Tuning a nanobody against CysO

A loop tyrosine, the only aromatic residue in a patch rich in charged side chains, marked this site on the archaeal sulfur carrier protein CysO. All structures and binding outcomes here were computational predictions, not experimental measurements.

Target: MKIREIYVRFFGIISSETGHKEIKISTDAKNIGELIVEVCNKYDNLKKRLLSSEDSVLNRHVRCYVNGMDIRLIREYKTRLMDGDKILFLVSFQGG

Starting nanobody: EVQLLESGGGLVQAGDSLRLSCAASGRTSFIYGMGWFRQAPGKEREFVAAINRIGDRTYYADSVKGRFTISRDNAKNTVYLQMNSLKPEDTAIYYCAARVGLPPLGPRDPEAYDYWGQGTQVTVSS

Predicted starting complex, target first:
Amino acid sequence: MKIREIYVRFFGIISSETGHKEIKISTDAKNIGELIVEVCNKYDNLKKRLLSSEDSVLNRHVRCYVNGMDIRLIREYKTRLMDGDKILFLVSFQGG
Amino acid sequence: EVQLLESGGGLVQAGDSLRLSCAASGRTSFIYGMGWFRQAPGKEREFVAAINRIGDRTYYADSVKGRFTISRDNAKNTVYLQMNSLKPEDTAIYYCAARVGLPPLGPRDPEAYDYWGQGTQVTVSS
């Protein structure tokens, strides 16, 4: 079981509304989907801002980047995590 | 990973109640939801009930609605199945199961569940 140190940053309205700018998390999450569940289980205000009203996927305009690359261009929620990865959440005004 | 430990099964008479418990340990921070399935001799495993840990949604098979109630205690990583008005048709091995990560597969499909308990026998005599 590998423990990874992951750095999660929140920009703009996500940061201002939740009060979270950066979280350093020691985790054995295998992919982004597991990490999001872990973070949302721990921080209810992040859950409300990041997840859809059905709590099953990211809100429509929320984007997630791993080391600067949008996870939609990798493997979506199955995008694997590596030690030292830098995760960014922000709201895109472009839609989708 | 995730270990699931069921308890509370037994032999009861029709009309009686039982409460099943399932305690989760290990990688519990990644659990999206937990559920109960059952399997009677000679039958396929069937969905009974489920509850999400993310949000508070619950799900029930039609055959148990109004009689069974699923609940959770997140501090103890435990889910409960309160089974009231038991019938001989409820006789089965009851399995606890857990779904992890996003996006969650549907709660009624056993393929959606990544971890399973060993099961606990419930026998309802007429």

Numbering runs sequentially along each chain, without an antibody scheme. All mutations were in the nanobody, and each mutant was built on and compared with the best design so far, the baseline.

1. Gly55Leu added a side chain in CDR2, where glycine had only grazed target Lys47 and Asp55. The calculation favored it, and it became the baseline. Leucine packed against target Ser53 and Ser56, probably covering surface that glycine could not reach.

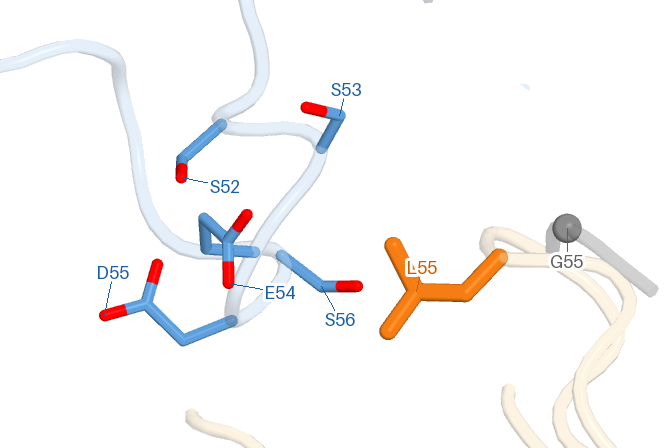
Gly55Leu beside target Ser53 and Ser56, with the old side chain gray, the new one orange and target residues blue. Here and below, any dashes link polar atoms that lie close in one sampled model; the discussion ignores those that don't recur across predictions.

2. Phe30Trp came with Arg53His. In CDR1, Phe30 had rested on target Asp28, Ala29, Glu34 and Glu38, while Arg53 in CDR2 brushed target Asn41. The pair was strongly disfavored. Tryptophan lost the Glu38 contact, and histidine found no steady partner. The larger ring may have fitted poorly, but either mutation could have been responsible.

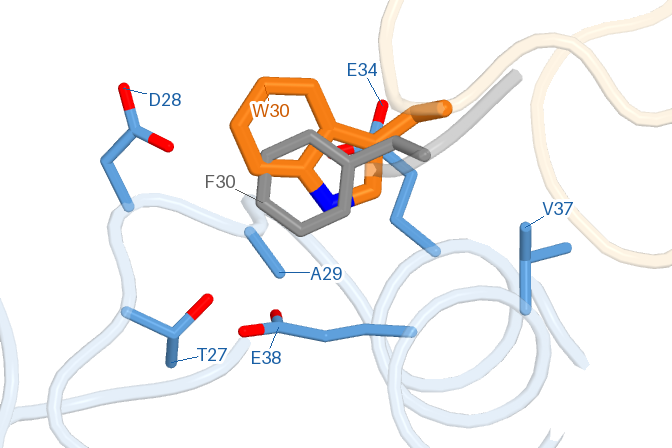
Phe30Trp near target Asp28, Ala29, Glu34 and Glu38.

3. Arg27Tyr replaced a CDR1 arginine that formed salt bridges with target Asp28 and Glu34, despite lying near target Lys30. This was expected to hurt badly. Tyrosine kept a hydrogen bond to the Asp28 backbone and made one to Glu34, but neutral bonds apparently could not replace the two salt bridges.

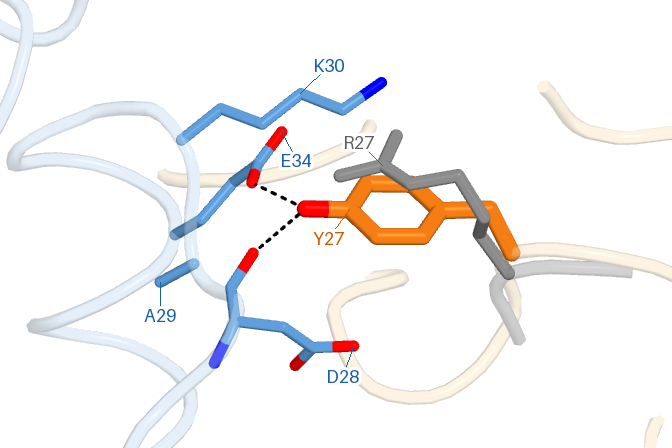
Arg27Tyr near target Asp28, Lys30 and Glu34, with the old binder overlaid on the new pose.

4. Ser29Gly was paired with Leu102Trp. The Ser29 backbone had hydrogen-bonded to target Asn41. Leu102, in CDR3, had packed against target Gly33, Ile36, Val37 and Tyr77, with a backbone hydrogen bond to Gly33. The calculation heavily disfavored this mutant. No reliable binding pose emerged, so crowding by tryptophan and loosening of CDR1 by glycine both remained guesses.

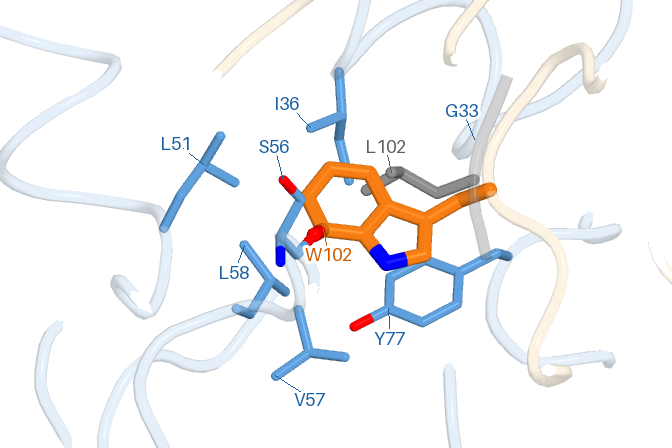
Leu102Trp with target Gly33, Ile36, Leu51 and Tyr77.

5. Asn52Lys altered a CDR2 residue in marginal contact with target Ser56. Predicted binding was essentially unchanged, and the baseline stayed. Lysine only skimmed target Glu54 and Asp55, probably too loosely for its charge to count.

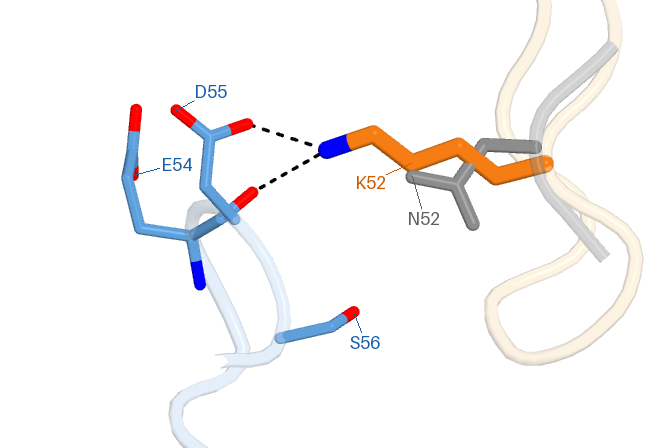
Asn52Lys near target Glu54, Asp55 and Ser56.

6. Phe30Met and Leu102Asn changed both the ring lying by target Ala29 and the leucine against target Ile36 and Val37. Together they were expected to hurt severely. The model could not place the nanobody with confidence. Disturbing two hydrophobic contacts at once was a plausible cause, though their shares were unknown.

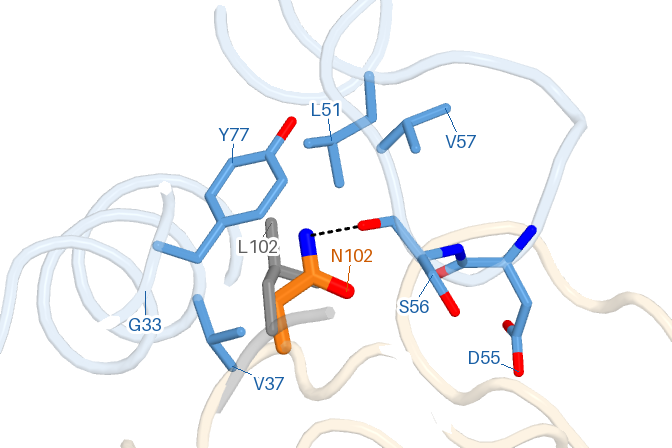
Leu102Asn with target Gly33, Val37 and Tyr77.

7. Leu102Ser changed only that leucine, with its contacts to target Gly33, Ile36, Val37 and Tyr77. It was sharply disfavored. Serine made no lasting contact, and a new salt bridge from nanobody Arg99 to target Asp55 did not compensate. A small polar side chain likely left the hydrophobic patch unfilled.

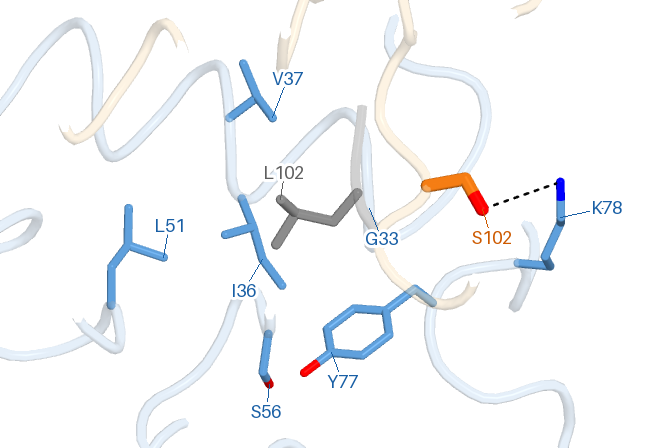
Leu102Ser facing target Gly33, Ile36, Val37 and Tyr77.

8. Arg99Gln and Pro103Ser both lay in CDR3, where Arg99 had no steady partner and Pro103 leaned on target Tyr77. The pair was expected to help and was carried forward. Both new residues hydrogen-bonded to target Ser56, with Ser103 making a backbone-to-backbone bond. Removing proline frees a backbone NH, which may have contributed, although this mutant could not divide the credit.

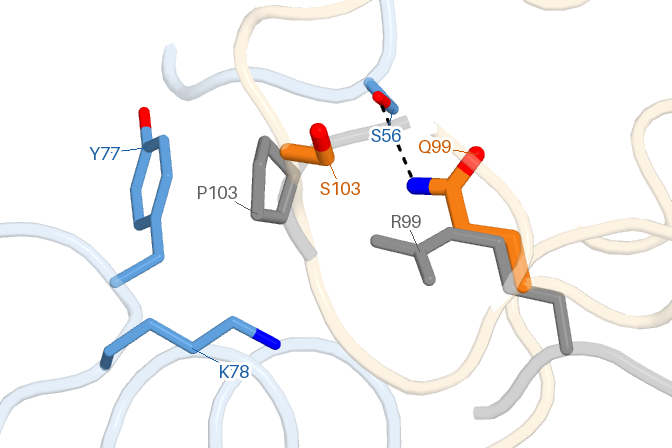
Pro103Ser and Arg99Gln near target Ser56 and Tyr77.

9. Arg27Lys accompanied Tyr59Asn. Arg27 had bridged target Asp28 and Glu34, and Tyr59 in CDR2 had hydrogen-bonded to the target Glu54 backbone. The calculation disfavored the combination. Lysine retained only the Asp28 salt bridge, and asparagine lost touch with the target. Shorter reach could have mattered at either position.

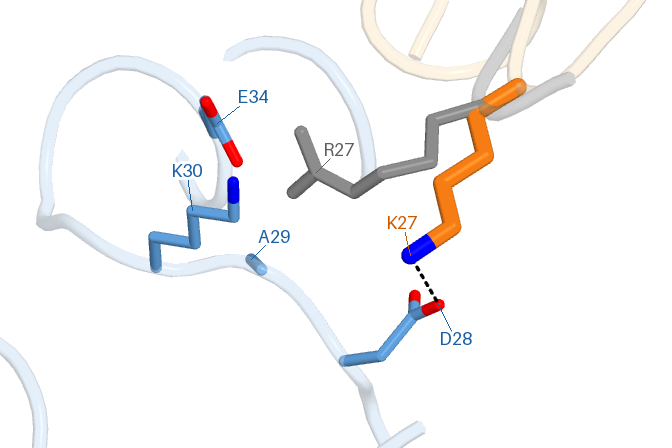
Arg27Lys near target Asp28, Lys30 and Glu34.

10. Ser103Pro restored the original proline in place of a serine whose backbone bonded to target Ser56. The reversal was expected to hurt. Proline returned to target Tyr77, but the Ser56 bonds from both position 103 and nanobody Gln99 vanished. This suggested that serine had contributed to the earlier gain, perhaps by shaping the loop.

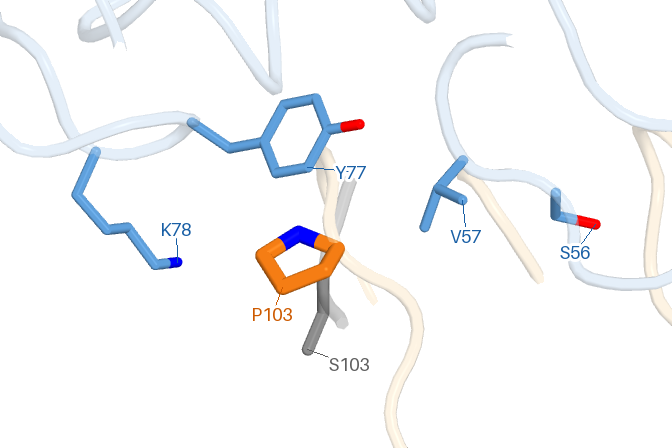
Ser103Pro near target Ser56 and Tyr77.

11. Phe30Trp returned, this time with Leu102Phe. Phe30 still lay over target Asp28, Ala29, Glu34 and Glu38, while Leu102 now also reached target Leu51, Ser56 and Val57. This mutant was strongly disfavored. Tryptophan kept the partners of Phe30, and Phe102 gave up target Val37 and Ser56 while gaining Leu58. Nanobody Arg27 lost its Asp28 salt bridge, so the added bulk may have displaced neighboring contacts.

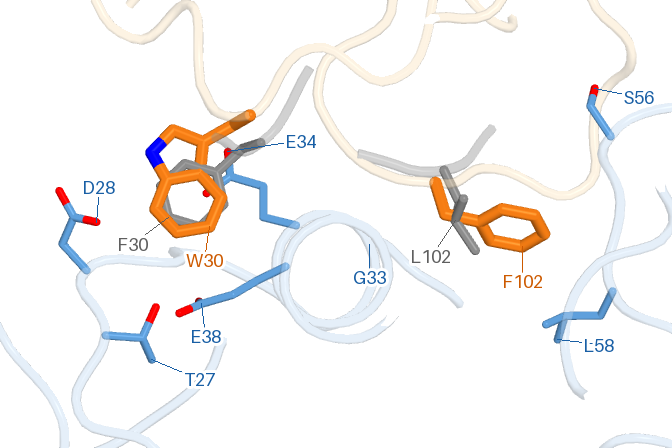
Leu102Phe and Phe30Trp with target Asp28, Gly33, Glu34, Ser56 and Leu58.

12. Leu55Tyr was combined with Asp114Asn. Leu55 had packed on target Lys47 and Ser53, and Asp114 in CDR3 had formed a salt bridge with target Lys78. Favored by the calculation, this mutant became the baseline. Tyrosine packed on target Lys47, Ser52 and Ser53 and hydrogen-bonded to the backbone of Lys47 and Leu51, whereas Asn114 had no stable contact. Tyrosine seemed the likelier source of the gain, but was never tested alone.

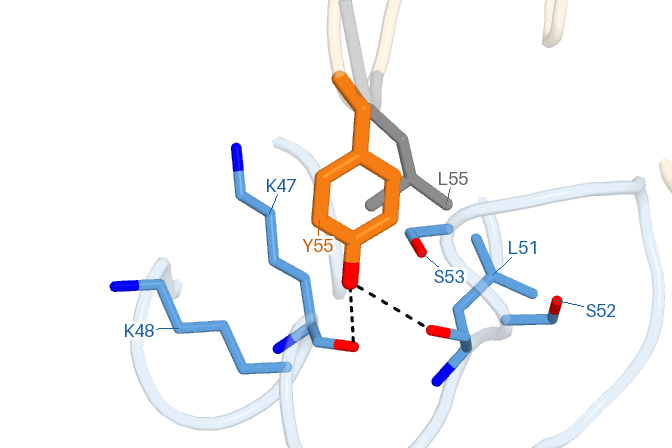
Leu55Tyr against target Lys47, Leu51, Ser52 and Ser53.

13. Tyr55Phe and Gly101Asp changed the tyrosine bonded to target Lys47 and Leu51 and a CDR3 glycine that skimmed target Gly33, Glu34 and Val37. They were expected to hurt greatly. Phenylalanine still packed but lost both hydrogen bonds, while aspartate formed a salt bridge with target Lys78. The missing hydroxyl, or an acid where glycine had sat near Glu34, could explain the drop.

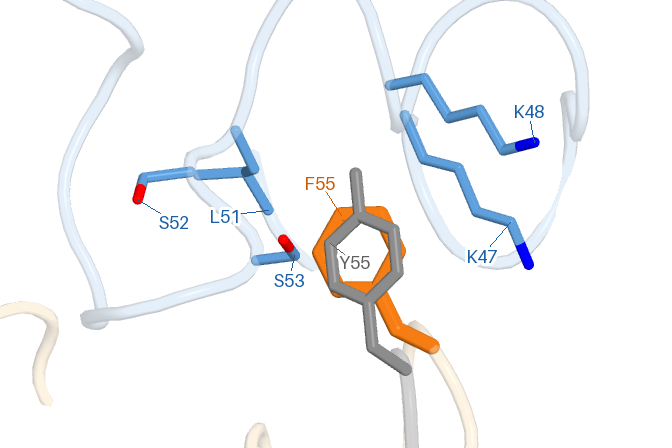
Tyr55Phe beside target Lys47, Lys48, Leu51 and Ser53.

14. Arg27Asp and Arg57Lys replaced two salt-bridging arginines, the first paired with target Asp28 and Glu34, the second, in CDR2, with target Glu54. The mutant was disfavored. Lys57 preserved its predecessor's contacts, but Asp27 lost both bridges and sat near the like-charged Asp28. The charge reversal was therefore the more probable cause.

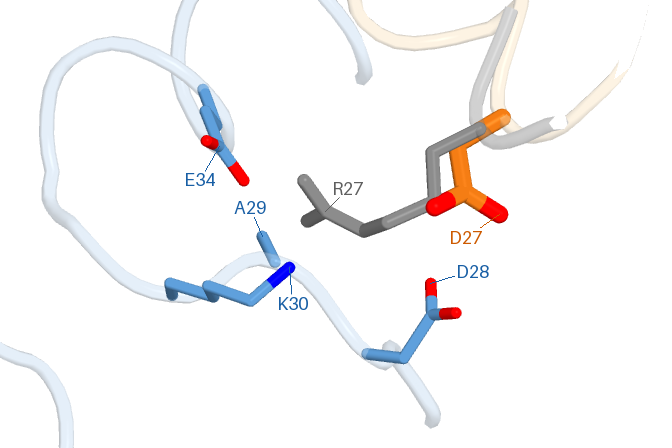
Arg27Asp near target Asp28, Lys30 and Glu34.

15. Tyr32Phe went in with Ser103Ile. Tyr32, in CDR1, had packed on target Val37, Leu51 and Ser56 and hydrogen-bonded to the target Asp55 backbone, while Ser103 bonded to Ser56. The calculation was indifferent, so neither mutation was kept. Phenylalanine retained the packing without the hydrogen bond, and isoleucine kept one backbone bond to Ser56. Both hydroxyls looked dispensable, unless opposing effects cancelled.

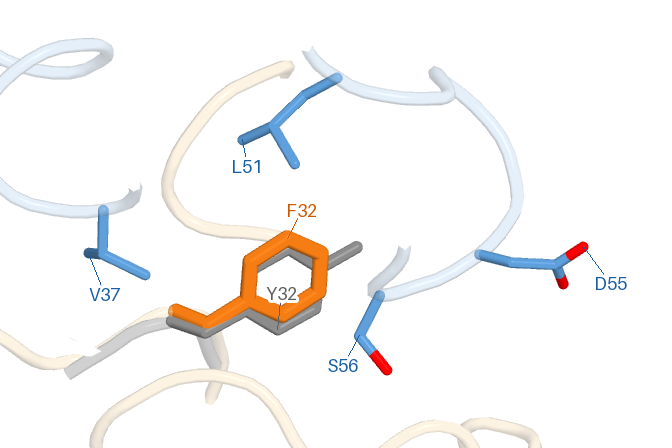
Tyr32Phe against target Val37, Leu51, Asp55 and Ser56.

16. Phe30Arg put a positive charge in place of the ring on target Asp28, Ala29, Glu34 and Glu38. It was expected to hurt. Arginine gained a salt bridge with Asp28 but lost Glu38, suggesting that a well-fitted ring was worth more than charge here.

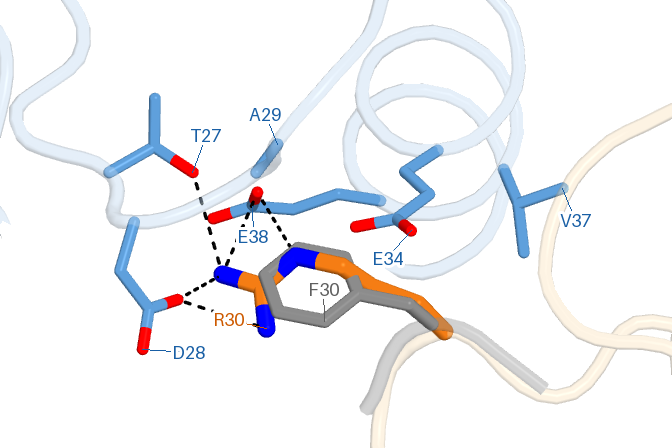
Phe30Arg near target Asp28, Ala29, Glu34 and Glu38.

The best design was mutant 12, carrying Gly55Tyr, Arg99Gln, Pro103Ser and Asp114Asn. It was strongly favored over the start, and its interface was predicted with confidence.

Final nanobody: EVQLLESGGGLVQAGDSLRLSCAASGRTSFIYGMGWFRQAPGKEREFVAAINRIYDRTYYADSVKGRFTISRDNAKNTVYLQMNSLKPEDTAIYYCAAQVGLSPLGPRDPEAYNYWGQGTQVTVSS

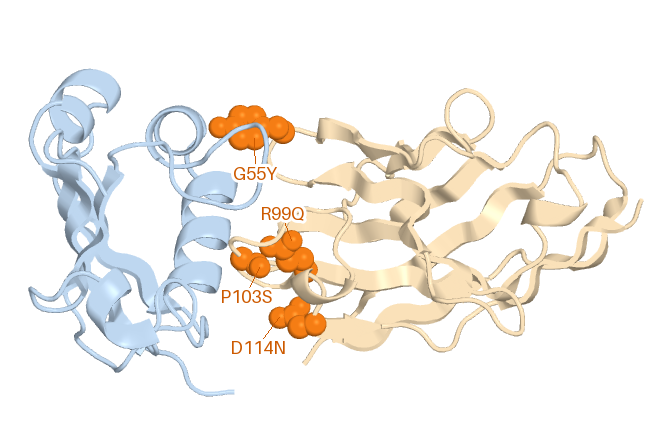
The final complex, with the target pale blue, the binder pale orange and side chains that differ from the start as orange spheres.

The predictions favored three main anchors on the nanobody: Leu102 on the target's hydrophobic patch of Ile36, Val37, Leu51 and Tyr77; Arg27 bridging target Asp28 and Glu34; and Phe30 lying across target Ala29 and Glu38. Around them, the preferred design had Tyr55 bonding to the target backbone at Lys47 and Leu51, and Gln99 and a non-proline residue at 103 bonding to target Ser56.

The calculations argued against a small polar residue at 102, loss of arginine at 27, arginine at 30 and proline at 103. Larger rings at 30 or 102 also fared poorly, though only in double mutants. Extra salt bridges were not enough to win favor when packing or hydrogen bonds were lost.